A surface that mixes charged loops with exposed hydrophobic side chains poses a double problem: a binder must cover the greasy patches without stripping water from charges it cannot pair. Here that surface belonged to a ricin B lectin domain-containing protein from Fibularhizoctonia psychrophila, and the binder was an antibody Fv. Every structure and binding outcome below was computed, and none was measured.

Target sequence: MSLPSGYYLIKHQRSNKNVSRYRIEDKSLNPKRVLVLPDSTDSYDDPVWIIESSGDGNYHFTNRGGAASVINGNIYCNILRSEGNDVWQVKPGPGPNVFQITNSEGLNWSVNNTDDYSQIATSPSPDFFVITPCQE

Starting Fv: VH: DVQLKQSGSSLVQPSQSLSVTCTVSGFSLIPNALHWVRQSPGKGLEWLGVIKYDSKAIYNAAFISRLSITKDNSKSQVFFKMNSLQARDTAIYYCARDSETLLLGQDSFYWGQGTSVTVSS VL: DIQVTQTPSSLSASLGGKVTITCKTSQDIYDFLAWYQHKPGKGPRLLIHYADILAPGIPSRFSGSGSGRDYSFSISNLEPEDIATYYCLQLFSKPTFGGGTKLEIK

The two are predicted to dock like this:
Amino acid sequence: MSLPSGYYLIKHQRSNKNVSRYRIEDKSLNPKRVLVLPDSTDSYDDPVWIIESSGDGNYHFTNRGGAASVINGNIYCNILRSEGNDVWQVKPGPGPNVFQITNSEGLNWSVNNTDDYSQIATSPSPDFFVITPCQE
Amino acid sequence: DVQLKQSGSSLVQPSQSLSVTCTVSGFSLIPNALHWVRQSPGKGLEWLGVIKYDSKAIYNAAFISRLSITKDNSKSQVFFKMNSLQARDTAIYYCARDSETLLLGQDSFYWGQGTSVTVSS
Amino acid sequence: DIQVTQTPSSLSASLGGKVTITCKTSQDIYDFLAWYQHKPGKGPRLLIHYADILAPGIPSRFSGSGSGRDYSFSISNLEPEDIATYYCLQLFSKPTFGGGTKLEIK
């Protein structure tokens, strides 16, 4: 299964909530949390992910310049250089454009708490995300 | 390097329409929003609207009834149309893209060269 | 919509002096505020973004401060090239410019 490199929106399938960084963050260069967010009418959220394939089944996910990375069991966008914790594989899920996002350690992106502004974690159990291309 | 090139400068008669095309290079319109701003003589800068990644536009409420912003991602072009121009609409019209200070998530505009529009009295 | 009140509308100051311009907003904008310089015949030039961060290439005599609903911008050691109109811009929601401050140097 391959996902072309490009610009995408990500939603958590079960909760139907958007997945991205939130606009209100501290001003530091520390890693930024990746959250489930409410359906928003705020036009100035930046929900767009850059998903880049390296051609070997590996992917990098970038939101607002930060690479999605595992830090202490949670998903962050790492603003500074990342060392191998930012490589992902995608597996088909149940339905069109539905995927499991996993790494070589067998940890999956997981929404353990579906309340708004809850952080994406990791889990050995599968969870599913709808990954759709931005319109051309 | 990011560039925004505008066309459509004109002398416009009252009640006529203005059309301006902003052609972009150095970035993609698919993920990036493009804003429209004007500067009136003797008046400050005004934000007019934005066209977003999903091709939906959001407008300043004062202009929503007479403003249309659309785009063609494949041609890297954004189209600005404003109807029913009056003398008070004489201004320099800019397209603008957020500066990508991505690390902090805060943006500023990269600006087109401006389109001078004069509405005859 | 967020209202932005910029004061003063005009300033006159001496070379080498210091000026301060204020922007107040109708609600918290979480530091989503920029300061621009605008000269006739040129596009606006970014000076400060995120309330207090200098844009690339901008001298340190320009500064920004504030939080919440109250923001300030200062120019110290005024130079003749600083003759311009200055604007704040809130970017938390629909972008909103302040009314502008025309700076003259006497």

Numbering runs sequentially along each chain, and residues not assigned to the heavy or light chain belong to the target. At the start, the heavy chain covered Tyr7, Leu9, Pro47 and Val48, while the light chain held the loop from Arg23 to Lys27 and touched Tyr44. Each variant was built on the best design so far, the baseline, and compared with it.

Heavy-chain Ile30→Tyr gave a binder predicted to be looser than the baseline. In CDR-H1, isoleucine had rested against Tyr7 and Cys134. Tyrosine kept both, reached Gln135 and hydrogen-bonded to the Cys134 backbone, while Tyr44 exchanged light-chain Lys94 for heavy-chain His35. The extra contacts did not pay, perhaps because the large ring disturbed the fit elsewhere.

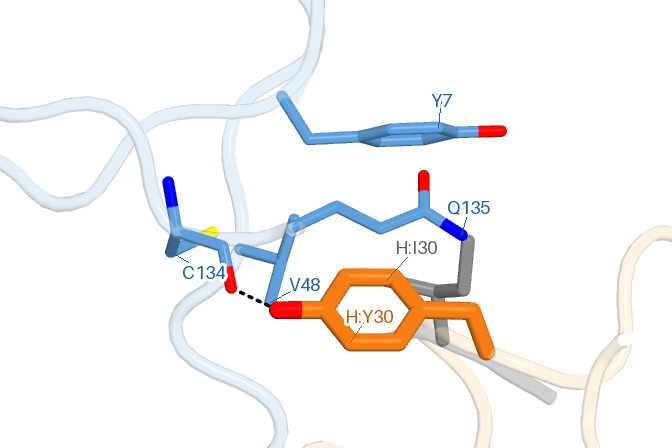
Heavy-chain Ile30→Tyr near Tyr7, Cys134 and Gln135, with the old binder overlaid on the new pose, the old side chain gray, the new one orange and target residues blue. In every panel, a dashed line is a polar contact in that particular model; the text goes by what most predictions agree on, which may be fewer bonds.

After heavy-chain Lys52→Ala + Ile58→Met and light-chain Phe92→Tyr, modelled binding moved sharply downward. Both heavy-chain residues had leaned on Ser43 from CDR-H2, and the light-chain phenylalanine had made a backbone hydrogen bond to Arg23. The variant could not be placed reliably, so no single edit could be blamed.

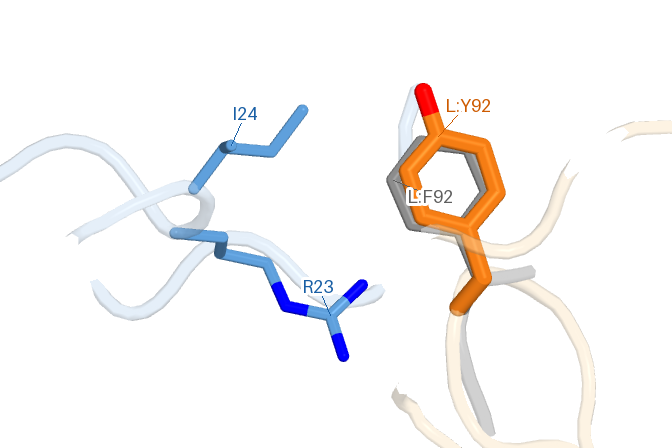
Light-chain Phe92→Tyr beside Arg23 and Ile24, overlaid on the earlier pose.

With heavy-chain Pro31→Glu + Ile58→Trp and light-chain Ser93→Asp + Pro95→Val, predicted affinity fell steeply. The prolines had lain against Tyr7 and Tyr44, and the isoleucine against Ser43. No trustworthy pose emerged. Losing two loop-stiffening prolines and adding acids near an already acidic site were possible causes.

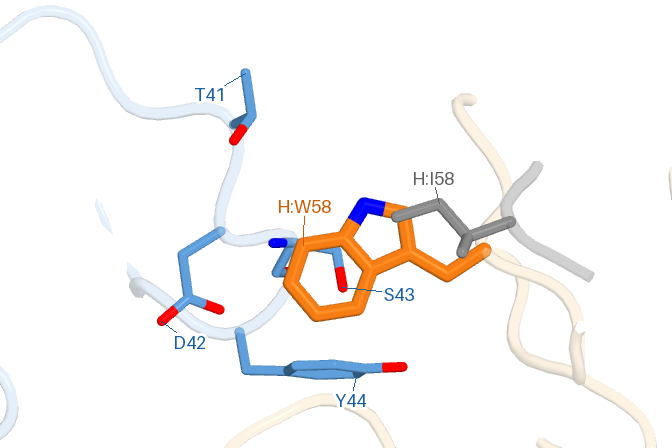
Heavy-chain Ile58→Trp near Asp42, Ser43 and Tyr44, overlaid on the earlier pose.

Heavy-chain Ile30→Val was predicted to bind more tightly, and became the baseline. Valine, one carbon shorter, kept Tyr7 and let go of Cys134. Together with the tyrosine result, this suggested that a compact side chain let the loop sit more comfortably here.

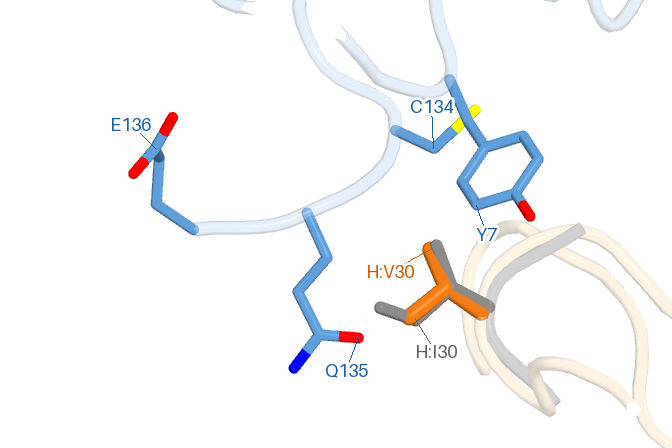
Heavy-chain Ile30→Val beside Tyr7, Cys134 and Gln135.

Light-chain Pro95→Glu moved modelled binding neither up nor down, and was not kept. Glutamate preserved the CDR-L3 contact with Tyr44 and added a hydrogen bond to it. That bond may only have repaid the cost of taking a carboxylate partly out of water.

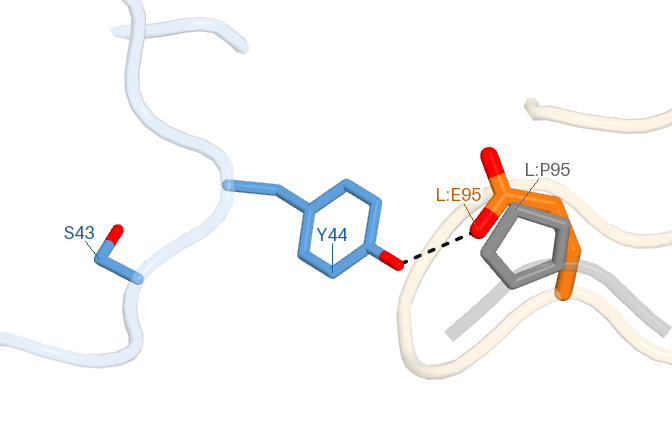
Light-chain Pro95→Glu beside Ser43 and Tyr44.

For heavy-chain Pro31→Trp + Tyr53→Phe + Leu103→Ile and light-chain Phe92→Leu, computed affinity dropped far below the baseline. The original heavy-chain residues had covered Tyr7, Leu9, Pro47, Val48 and Ile79, and the light-chain one Arg23 and Ile24. Tryptophan may have crowded the space that proline filled, but without a credible pose this remained a guess.

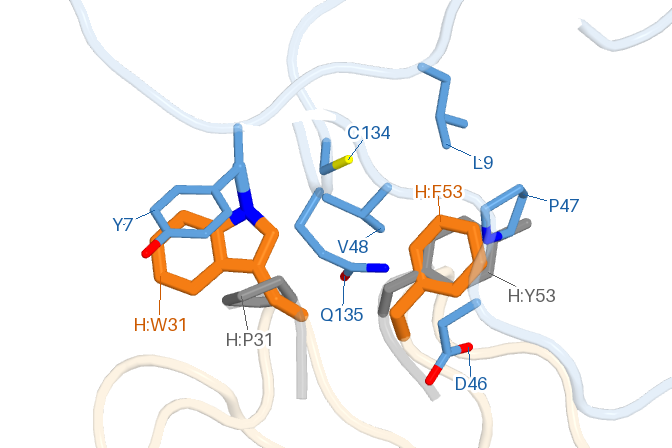
Heavy-chain Tyr53→Phe + Pro31→Trp near Tyr7, Leu9, Pro47 and Val48.

Heavy-chain Asp98→Leu with light-chain Phe32→Leu + Leu91→Ile + Phe92→Leu gave a likely tighter binder in the model, and all four edits were carried forward. The pose shifted, and heavy-chain Lys52 gained contact with Tyr44. Light-chain Leu92 retained the Arg23 backbone bond and the Ile24 contact, but light-chain Leu32 only grazed Arg23, and light-chain Ile91 lost its bond there. Heavy-chain position 98 had no stable target contact either way. Smaller side chains may have allowed a better seating, though no edit was isolated.

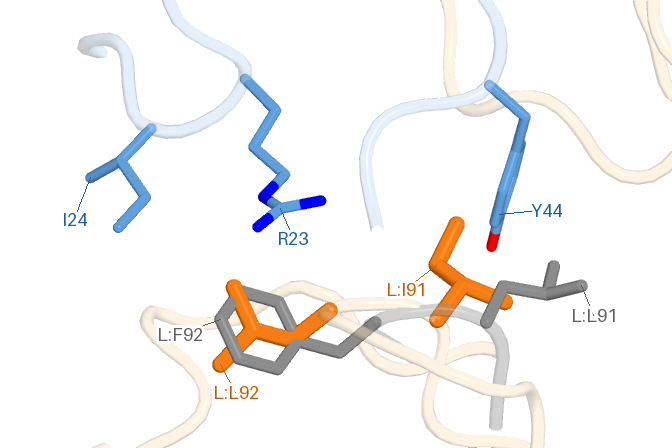
Light-chain Phe92→Leu + Leu91→Ile near Arg23, Ile24 and Tyr44.

Light-chain Tyr30→Met moved predicted binding downward. Methionine still met Ile24 from CDR-L1, but light-chain Leu92 no longer did. The flat, rigid ring probably organized this small hydrophobic cluster better than a flexible chain could.

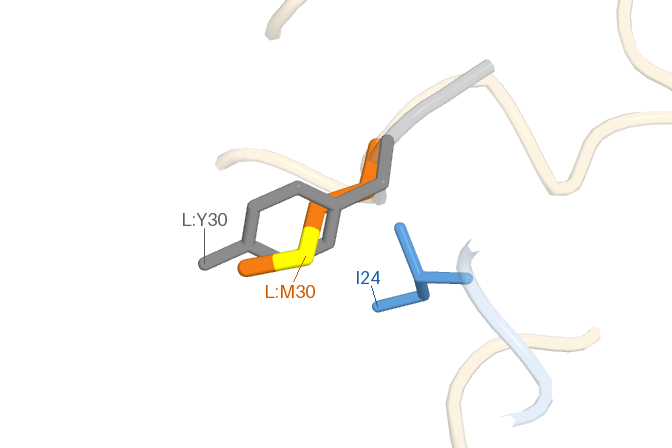
Light-chain Tyr30→Met beside Ile24.

With heavy-chain Tyr53→Asp and light-chain Tyr50→Arg + Leu92→Tyr, expected affinity fell a long way, and the complex could not be modelled with confidence. The first edit put a charge where a ring had covered Leu9, Pro47 and Val48. The second put a positive charge where tyrosine had held Lys27, and the third added bulk beside Arg23 and Ile24. Any of these could have hurt.

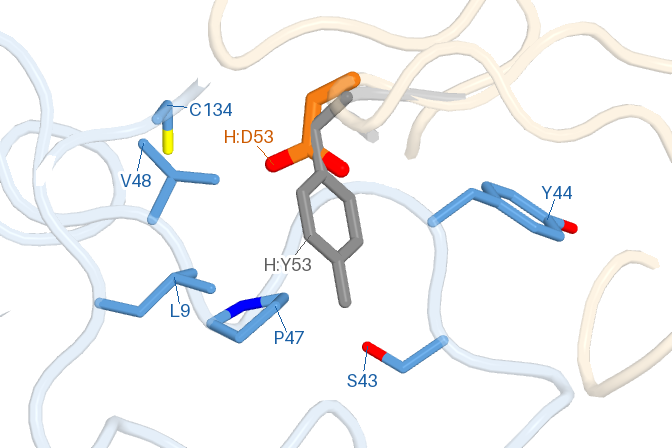
Heavy-chain Tyr53→Asp near Leu9, Pro47 and Val48, overlaid on the earlier pose.

Heavy-chain Pro31→Leu + Asn32→Arg + Leu102→Trp + Leu103→Tyr was predicted to be on par with the baseline, which stayed. The new leucine extended to Ile50, and the arginine formed a salt bridge with Asp46. In CDR-H3, tryptophan left Ile79 for Lys27, Ser28 and Leu29, while tyrosine covered both Leu29 and Ile79. The added contacts did not explain the level result.

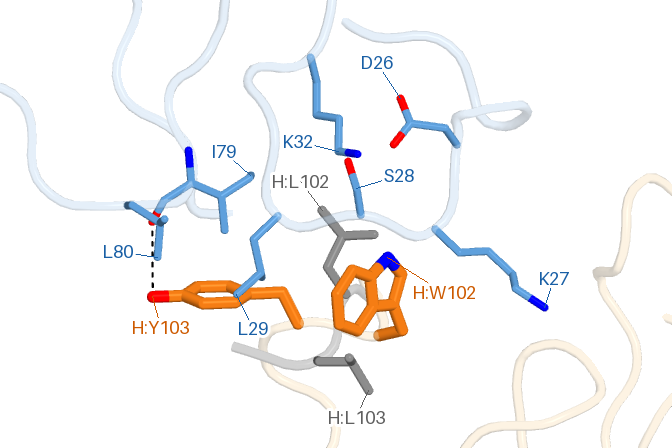
Heavy-chain Leu102→Trp + Leu103→Tyr near Lys27, Ser28, Leu29 and Ile79.

After heavy-chain Asn32→Gly + Tyr53→Trp and light-chain Ala51→Leu + Ser93→Thr, modelled binding moved downward. Tryptophan covered the same patch as tyrosine, and glycine gained a backbone bond to Asp46. The backbone bond to Tyr44 passed from light-chain position 93 to its neighbor Lys94. However, Lys27 lost its packing with light-chain Asp31 and its backbone bond with light-chain Tyr50, and heavy-chain Lys52 left Tyr44. These losses plausibly outweighed the gains.

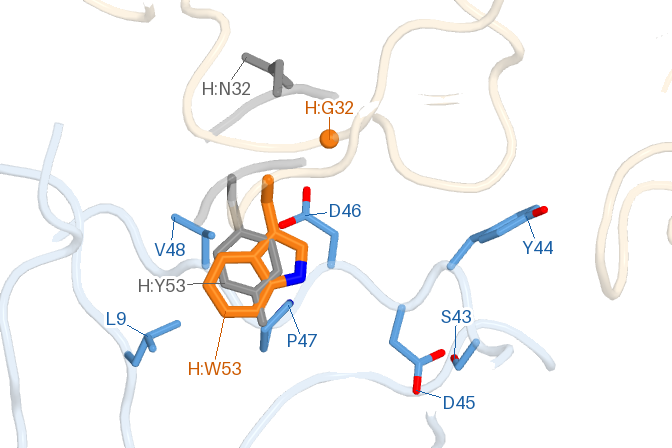
Heavy-chain Tyr53→Trp + Asn32→Gly near Leu9, Asp46, Pro47 and Val48.

For heavy-chain Asn32→Tyr + Asp54→Asn + Glu100→Pro and light-chain Tyr30→Ile, predicted affinity fell. None of the new heavy-chain residues engaged the target firmly. Isoleucine touched Ile24, but light-chain Leu92 again lost that contact, echoing the methionine variant and hinting that the ring mattered.

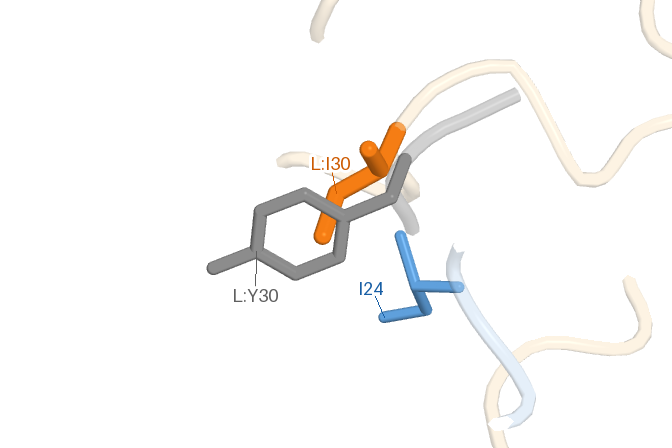
Light-chain Tyr30→Ile beside Ile24.

Heavy-chain Asn32→Ser + Asp54→Asn + Glu100→Pro gave a binder predicted to be tighter, and it became the baseline. The edited residues at most brushed the target, but heavy-chain Tyr53 gained Cys134 and heavy-chain Asn73, in the framework, hydrogen-bonded to Gln135. Removing two negative charges near an acidic surface, or reshaping the loops, may have helped. Since the previous variant shared both charge edits, its setback pointed to heavy-chain Tyr32, light-chain Ile30 or both.

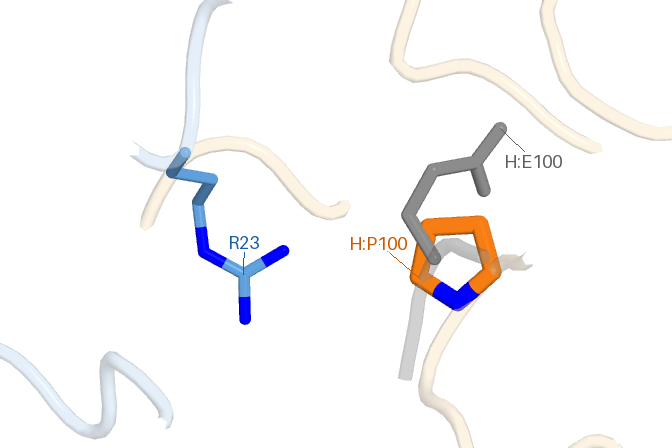
Heavy-chain Glu100→Pro near Arg23.

Heavy-chain Tyr53→Asn moved computed binding downward. Asparagine kept Val48 and met Asp46, but abandoned Leu9, Pro47 and Cys134. Even a new salt bridge from heavy-chain Lys52 to Asp46 did not compensate, suggesting that this patch needed a broad nonpolar cover.

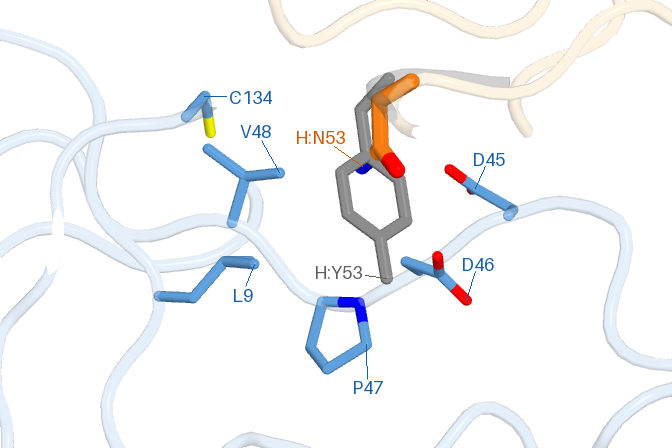
Heavy-chain Tyr53→Asn near Leu9, Asp46, Pro47, Val48 and Cys134.

With heavy-chain Ser28→Leu and light-chain Ile91→Asp + Ser93→Val, predicted affinity fell. Leucine met Tyr7 as serine had, and valine made no lasting contact. Aspartate added a salt bridge to Arg23 and a hydrogen bond to Tyr44, yet heavy-chain Val30 lost Tyr7 and heavy-chain Leu103 lost Leu29. The polar gains apparently did not cover the lost packing and the cost of burying a charge.

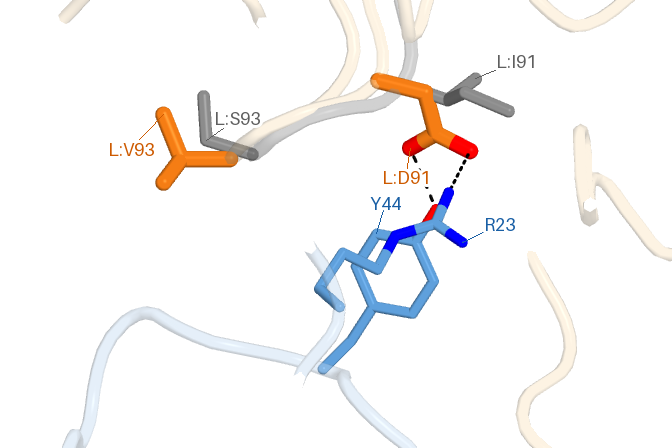
Light-chain Ile91→Asp + Ser93→Val near Arg23 and Tyr44.

The best design therefore carried heavy-chain Ile30→Val + Asn32→Ser + Asp54→Asn + Asp98→Leu + Glu100→Pro and light-chain Phe32→Leu + Leu91→Ile + Phe92→Leu. It was predicted to bind far better than the start, with a confidently modelled interface.

Final Fv: VH: DVQLKQSGSSLVQPSQSLSVTCTVSGFSLVPSALHWVRQSPGKGLEWLGVIKYNSKAIYNAAFISRLSITKDNSKSQVFFKMNSLQARDTAIYYCARLSPTLLLGQDSFYWGQGTSVTVSS VL: DIQVTQTPSSLSASLGGKVTITCKTSQDIYDLLAWYQHKPGKGPRLLIHYADILAPGIPSRFSGSGSGRDYSFSISNLEPEDIATYYCLQILSKPTFGGGTKLEIK

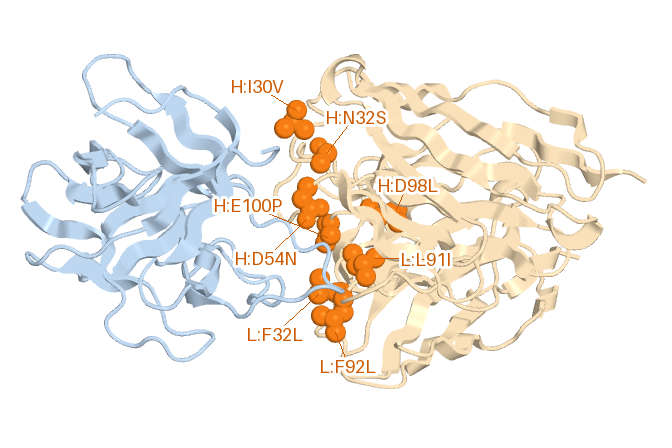
The final complex, with the target pale blue, the binder pale orange and side chains that differ from the start as orange spheres.

On the heavy chain, the predictions favored compact Val30 beside Pro31 over Tyr7, and an aromatic Tyr53 across Leu9, Pro47, Val48 and Cys134. Heavy-chain His35, Val50, Lys52 and Ile58 enclosed Tyr44 with light-chain Pro95, while heavy-chain Leu102 and Leu103 met Lys27 and Leu29. On the light chain, the favored design had a ring at position 30 against Ile24, and aliphatic residues at 32, 91 and 92 around Arg23 and Ile24, though those three arrived as a group. It held Lys27 with light-chain Tyr50 and salt bridges from light-chain Asp31 and Asp52, and it shed heavy-chain acids that lacked firm target partners. The predictions argued against bulk at heavy-chain position 30, small polar residues at heavy-chain 53, losing the ring at light-chain 30, and trading established packing for extra polar bonds.